Biochemist: The target is a DUF4129 domain-containing protein from Halomonas: MADILSWTSLAMTGAGLFVGHILGRKQEKDNRNYHALVPIKEKLYAALDNKRDYVGWQAPTEEDIHRAIARLSKKKALKLSPLFSEYIDAQTFCLRTSEYGEPDFTVEQMSRYRQAADDLLKNL

The starting nanobody, numbered sequentially along its chain, is: QVQLVESGGGLVQAGGSLRLSCAASGYTFSSYRMGWFRQAPGKEREGVAAMTNLFGSLLYADSVKGRFTISRDKGKNTVYLQMDSLKPEDTATYYCAAKDIKAPPGSGLHWGQGTQVTVSS

In silico complex, binder last:
């Protein structure tokens, strides 16, 4: 009786440590993905809250996106990759000649940008 | 400090071809995204083609897909726009642009002086 309880207790402890290790590894990966994406989320919220007809200074840069992709797990990076690509493509045509100059893009190009930004944000 | 010089513009008949070149100095390709924009008189400047560093993709405006090809020569700091099957609607001043990928979208953008492309019917 005592020896059986001792062995089952050791087995349950070992199973608990193994499950705890697996859950800890999953939580660590989820935390890493979360922290990689926070800067992108913050900048997208700021960009979409901007009621202007141009892409402003608050929007994520291409380097911000490259840096986030490099920190993501492979699975998460592959899932988000098409959305990041479309966002960068849409942003590319929504540039200004200067900080205070006239926009150098069409209304259609700006509409594509807003859609791409919204789609990306919804899937982060 | 970034300088961009376009060349290769001119007069061409509809259906013809031109190749624009953009000689760039004062930067490295890894730090900048390169693109071509155009502006016809009385119209807004519009994006035509760009090179992205993400997954090596190329971007084209719908109006030029299948007719225009952007490329670069990494060894010569030169970006090209091959324009085939030209139409009168393609008549515009064409500008090379370089965007610092670290800069916010509203800054870090450098323009060339432009080269004229005129397509006669």
């Amino acid at each position: 009786m005592a020896d059986i309880l001792s062995w089952t207790s050791l087995a349950m402890t070992g199973a608990g440590l193994f499950v705890g290790h697996i859950l800890g590894r999953k939580q660590e990966k989820d935390n890493r993905n979360y922290h990689a994406l926070v800067p992108i989320k913050e900048k997208l919220y700021a960009a979409l809250d901007n009621k202007r007809d141009y892409v402003g200074w608050q929007a994520p840069t291409e380097e911000d996106i490259h840096r986030a992709i490099a920190r993501l797990s492979k699975k998460k990076a592959l899932k988000l990759s098409p959305l990041f690509s479309e966002y960068i493509d849409a942003q590319t045509f929504c540039l200004r000649t200067s900080e205070y100059g006239e926009p150098d893009f069409t209304v259609e190009q700006m509409s594509r940008y807003r859609q791409a930004a919204d789609d990306l944000l919804k899937n982060l | 400090q970034v300088q961009l010089v376009e060349s290769g513009g001119g007069l061409v008949q509809a259906g013809g071809s031109l190749r624009l070149s953009c000689a760039a100095s004062g930067y490295t390709f890894s730090s900048y995204r390169m693109g071509w924009f155009r502006q016809a008189p009385g119209k807004e400047r519009e994006g035509v083609a760009a090179m992205t560093n993400l997954f090596g993709s190329l971007l084209y405006a719908d109006s030029v897909k299948g007719r225009f090809t952007i490329s670069r020569d990494k060894g010569k700091n030169t970006v090209y726009l091959q324009m085939d099957s030209l139409k009168p609607e393609d008549t515009a001043t064409y500008y090379c642009a370089a965007k610092d990928i670290k800069a916010p979208p509203g800054s870090g953008l450098h323009w060339g002086q432009g080269t004229q492309v005129t397509v006669s019917s």

Structural biologist: All structures and binding outcomes here are computed predictions, not measurements.

Biochemist: The first candidate has L59→R in the binder's CDR2 and P104→A in CDR3. The starting design, our reference, has no reliable pose, so the old contacts are unknown. Keep, cut, or indifferent?

Structural biologist: Indifferent; predicted binding is about flat, so the reference stays. R59 lies against target S85 and D89 and forms a salt bridge with E86, while A104 meets target W57. These contacts don't explain the lack of gain.

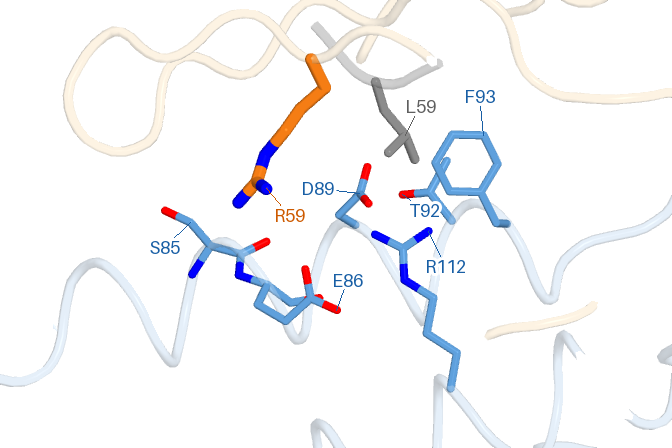
L59→R near target S85, E86 and D89, with the old side chain gray, the new one orange and target residues blue. The close-ups each come from a single predicted structure, whose polar contacts are dashed; the text counts only contacts that most of the models share.

Biochemist: Choose a label for S57→R with L59→V, both in CDR2 and without known contacts: beneficial, detrimental, or neutral.

Structural biologist: Detrimental, by prediction. Arginine adds bulk and charge and valine shortens the side chain, but with no dependable pose the cause stays open.

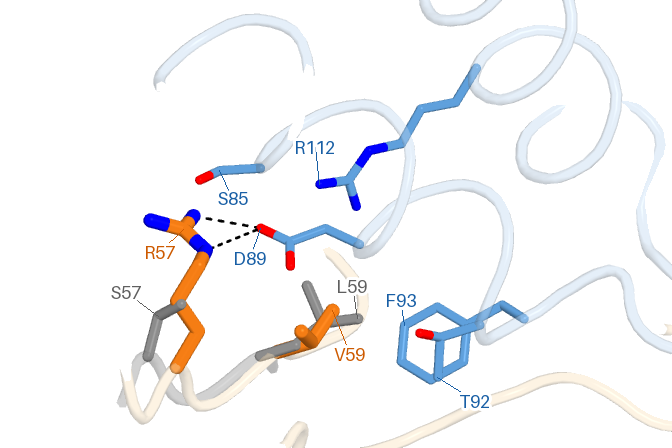
S57→R and L59→V beside target S85, D89 and F93.

Biochemist: Predict how K102→T with P104→L affects complex formation. Neither CDR3 residue has an established partner.

Structural biologist: Complex formation is predicted to be disfavoured. Losing a positive charge or proline's rigidity could matter, though the placement is too uncertain to say.

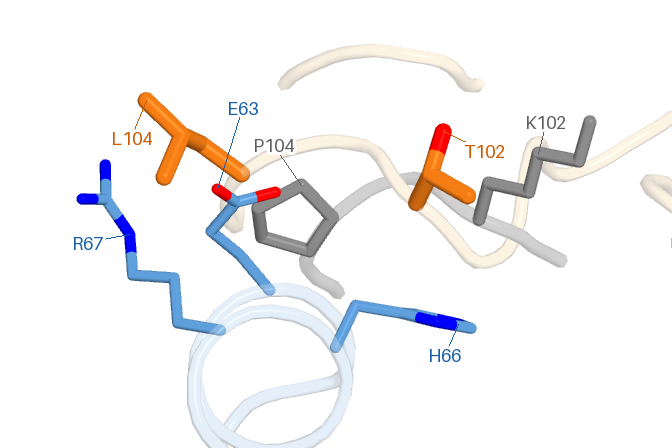
K102→T and P104→L near target E63, H66 and R67, with the old binder laid onto the new pose.

Biochemist: Rank R33→Q in CDR1 plus L59→A against the reference, where their contacts are still unknown.

Structural biologist: The reference is predicted to bind more strongly. The candidate gives up a charge and some hydrophobic surface, but yields no trustworthy structure to show which matters.

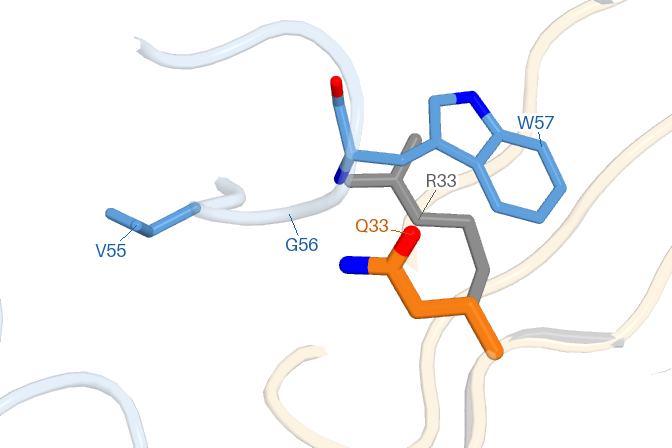
R33→Q near target V55, G56 and W57, with the old binder laid onto the new pose.

Biochemist: Should I101→T with A103→R be avoided? Again, these CDR3 residues have no known partners.

Structural biologist: No, the pair boosts predicted binding and becomes the reference. Binder T101 rests on target E62, and R103 grazes T61. A more polar, positive loop may suit the acidic patch at E62 and E63, although neither replacement can be credited alone.

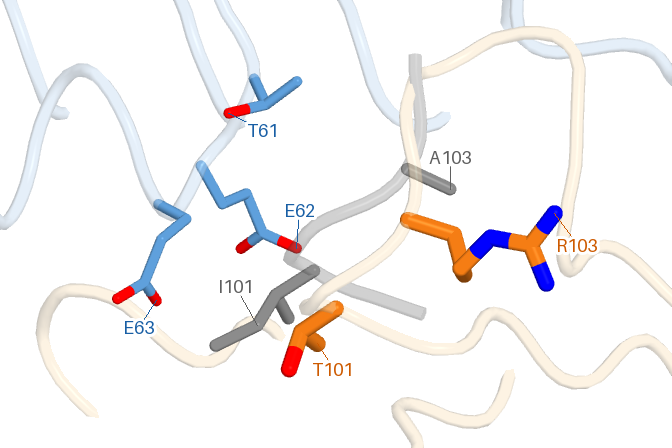
I101→T and A103→R beside target T61, E62 and E63.

Biochemist: In this reference, binder L54 in CDR2 lies against target F84 and I88, and S107 in CDR3 brushes R96. Is L54→E with S107→G a help, a hindrance, or neither?

Structural biologist: A predicted hindrance, and the pose becomes uncertain. A carboxylate is probably unwelcome against those hydrophobic residues, and glycine may loosen the loop.

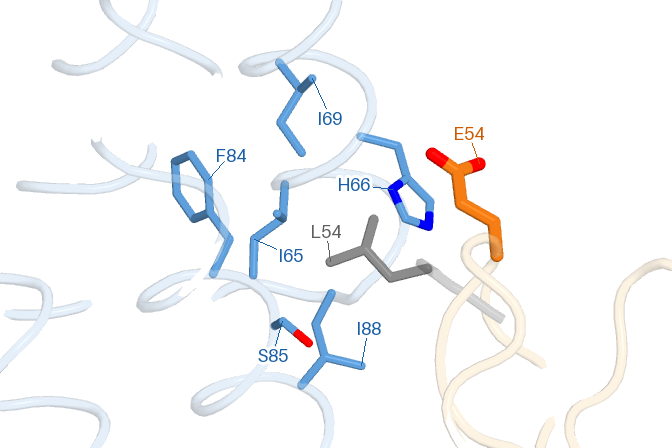
L54→E among target I65, H66, F84 and I88.

Biochemist: Give me a call on L59→F with R103→A. Binder L59 covers target D89, T92 and F93, while R103 only skims T61.

Structural biologist: Cut; predicted binding worsens sharply, with no convincing pose. The ring may be too bulky there, or removing arginine may undo part of the earlier gain.

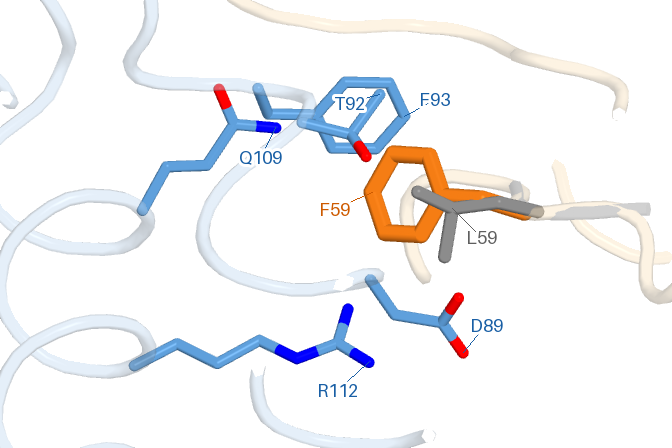
L59→F near target D89, T92 and F93, with the variant laid onto the earlier design's pose.

Biochemist: Which label fits T52→L with F55→I in CDR2? Binder T52 just reaches target D89, and F55 sits on S81 and S85.

Structural biologist: Strongly detrimental in the prediction, leaving the binder without a clear placement. Leucine may crowd the helix, and isoleucine may be a poor substitute for a flat ring lying along it.

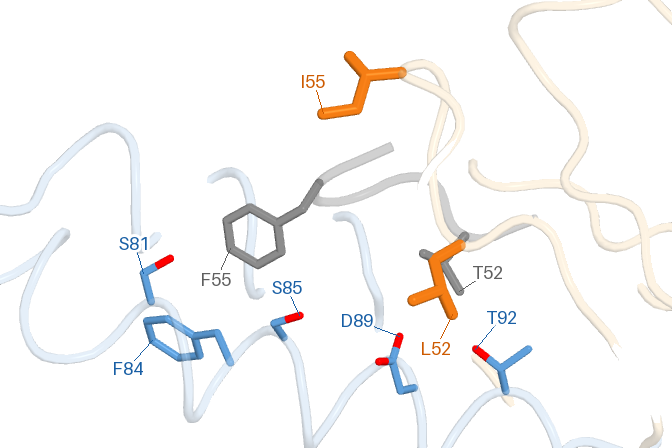
T52→L and F55→I near target S81, S85 and D89, with the variant laid onto the earlier design's pose.

Biochemist: What do T52→D and L109→G do to complex formation? Besides T52's light contact with target D89, this involves CDR3's L109, nestled against target L95, R96 and T97.

Structural biologist: It is predicted to be heavily disfavoured, with no reliable pose. Aspartate could repel D89, while glycine removes the side chain covering that target loop. Either might suffice.

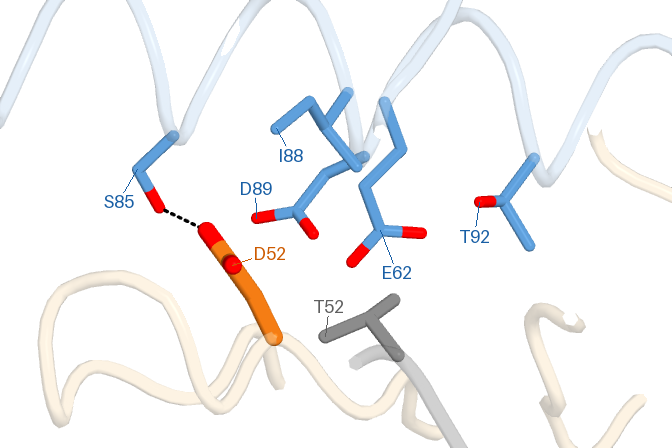
T52→D near target E62, I88 and D89.

Biochemist: Rank L54→A with K99→P against the reference. Binder L54 contacts target F84 and I88, and K99 in CDR3 leans on L95.

Structural biologist: The reference is expected to bind far more strongly, and the candidate's pose is unresolved. Alanine probably leaves hydrophobic surface uncovered, and proline could distort the base of CDR3.

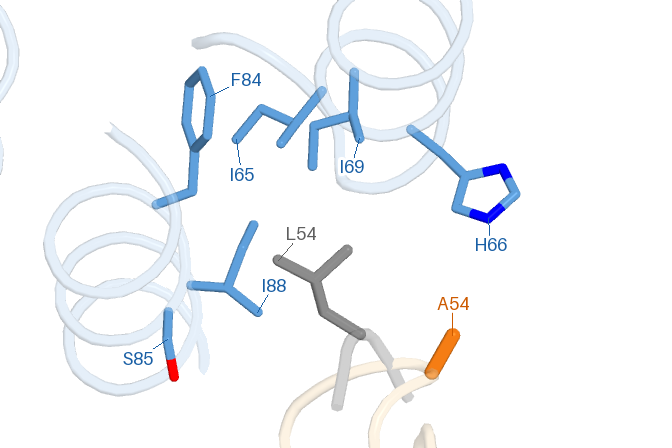
L54→A near target I65, F84 and I88, with the variant laid onto the earlier design's pose.

Biochemist: Should L59→P with S107→Q be avoided? Binder L59 spans target D89, T92 and F93, and S107 lightly meets R96.

Structural biologist: No, predicted binding rises greatly, making this the reference. P59 retains D89 and F93, while Q107 has no lasting target contact. Elsewhere, binder R33 gains a salt bridge to target D89, and N53 hydrogen-bonds to the side chain and backbone of S85. Proline may hold CDR2 in a favourable shape, though an indirect contribution from Q107 remains possible.

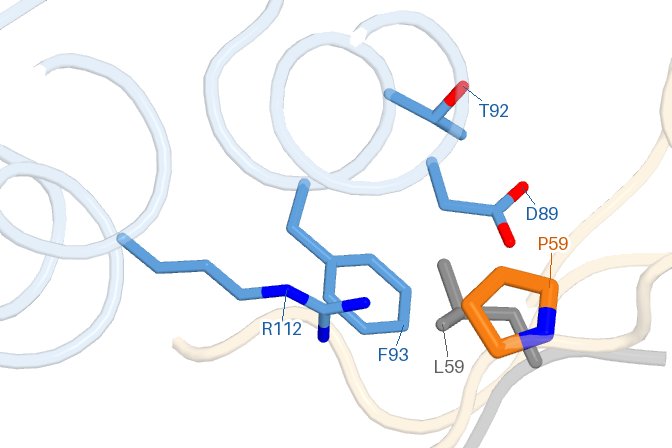
L59→P beside target D89, T92 and F93.

Biochemist: Your verdict on L54→M with P59→I? Binder L54 now touches target E62 and H66, with a backbone hydrogen bond to E62, and P59 rests on D89 and F93.

Structural biologist: A large hindrance, as modelled. M54 keeps those contacts and adds I65 and I88; I59 adds T92. Binder P105 reaches target A59, R33 switches its salt bridge from D89 to E62, and N53 loses its bonds to S85. Broader contact need not mean a better fit; perhaps both new side chains leave CDR2 less well ordered.

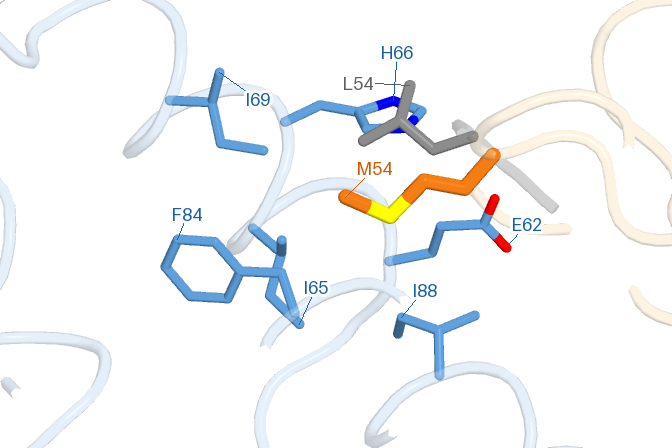
L54→M among target E62, I65, H66 and I88.

Biochemist: Keep, cut, or indifferent for P59→S with R103→Y? Binder P59 contacts target D89 and F93, and R103 is at the edge of T61.

Structural biologist: Cut; predicted binding falls steeply and the pose is no longer dependable. Serine gives up proline's constraint and nonpolar ring, while tyrosine removes a charge near the acidic patch. Both are plausible causes.

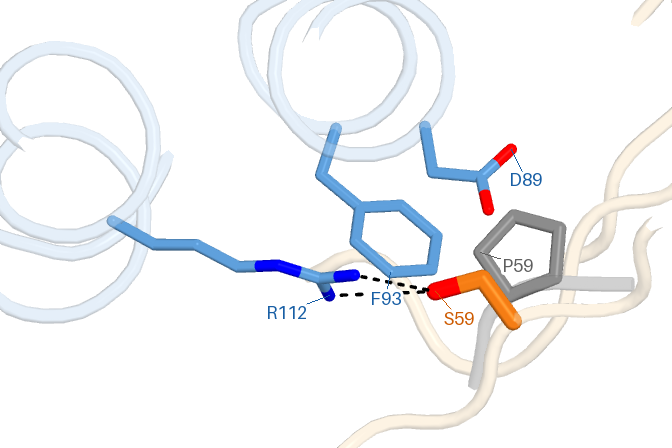
P59→S near target D89, F93 and R112.

Biochemist: Choose a label for K99→L with G106→S in CDR3. Binder K99 touches target L95, and G106 makes a backbone-to-backbone hydrogen bond with R96.

Structural biologist: Beneficial, by prediction, so both enter the reference. L99 stays on L95, plausibly a better hydrophobic match. S106 loses the backbone bond and only brushes target G56, W57, R96 and T97. Binder R33 trades D89 for packing and a salt bridge with E62, plus a hydrogen bond to Q91, and N53 releases S85. The same salt-bridge switch and loss at S85 accompany the drop with M54 and I59, so they cannot alone explain either outcome.

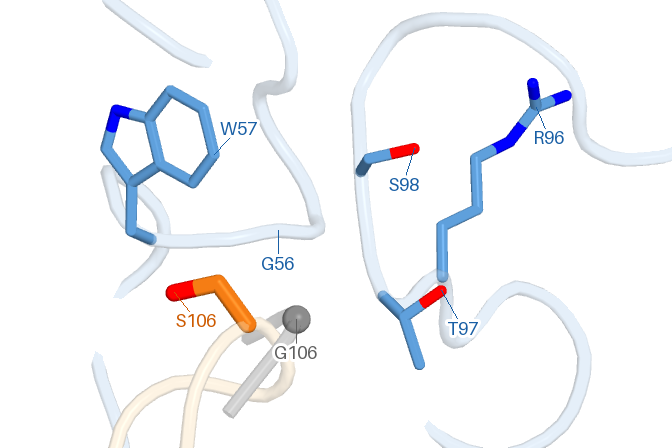
G106→S beside target G56, W57, R96 and T97.

Biochemist: Predict the effect of F55→H with S106→L. Binder F55 lies across target S81, F84, S85 and I88, and S106 has those faint contacts with G56, W57, R96 and T97.

Structural biologist: Complex formation is predicted to be strongly disfavoured, with no credible pose. Histidine is probably too polar for F55's site, or leucine too large for position 106.

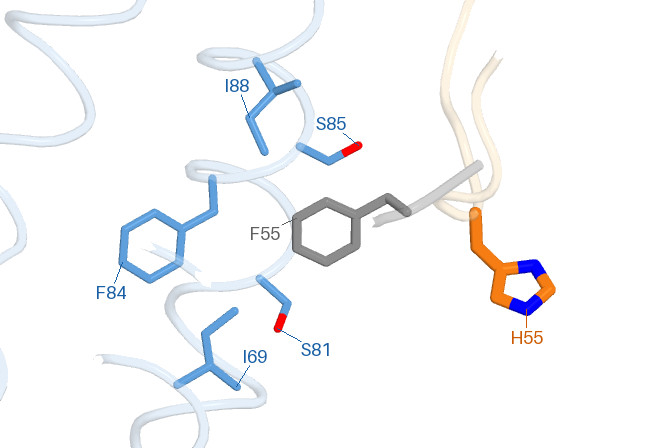
F55→H near target S81, F84, S85 and I88, with the variant laid onto the earlier design's pose.

Biochemist: Which design is best overall?

Structural biologist: The current reference, carrying L59→P, K99→L, I101→T, A103→R, G106→S and S107→Q. Its interface is confidently modelled and its predicted binding far exceeds the start's: QVQLVESGGGLVQAGGSLRLSCAASGYTFSSYRMGWFRQAPGKEREGVAAMTNLFGSLPYADSVKGRFTISRDKGKNTVYLQMDSLKPEDTATYYCAALDTKRPPSQGLHWGQGTQVTVSS

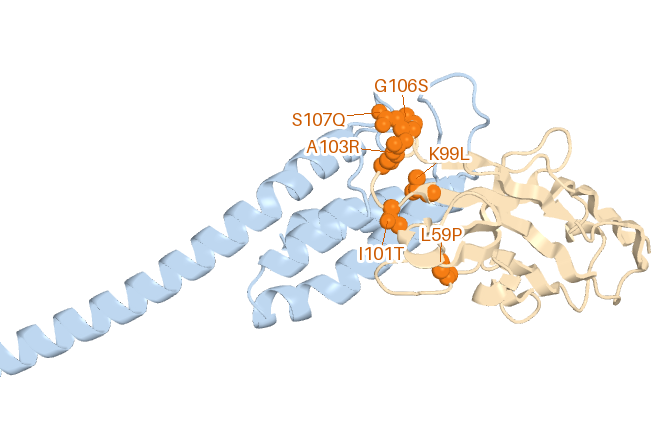
The whole final complex, with the target pale blue, the binder pale orange and side chains differing from the start as orange spheres.

Biochemist: What does this target want from a binder?

Structural biologist: The predictions favour hydrophobic packing bordered by polar contacts. In CDR2, that means leucine at 54 against target I65, H66 and I88, phenylalanine at 55 along S81, F84, S85 and I88, and proline at 59 on D89 and F93. Small polar residues fit between them: T52 on I88, and S57 hydrogen-bonded to D89.

In CDR3, leucines at 99 and 109 cover target L95, and prolines at 104 and 105 meet V55 to W57. The acidic E62 and E63 are matched by binder R33, T101 and K102, with R103 retained nearby. The framework contributes too: binder F37 packs against target F93 and F105, and R45 forms backbone hydrogen bonds with D104 and T106.

The predictions discourage swapping out L54, F55 or P59, stripping L109, putting leucine or aspartate at 52, adding bulk at 106, and removing the positive charge at 33, 102 or 103. Every candidate pairs two replacements, so each single-position preference remains an inference.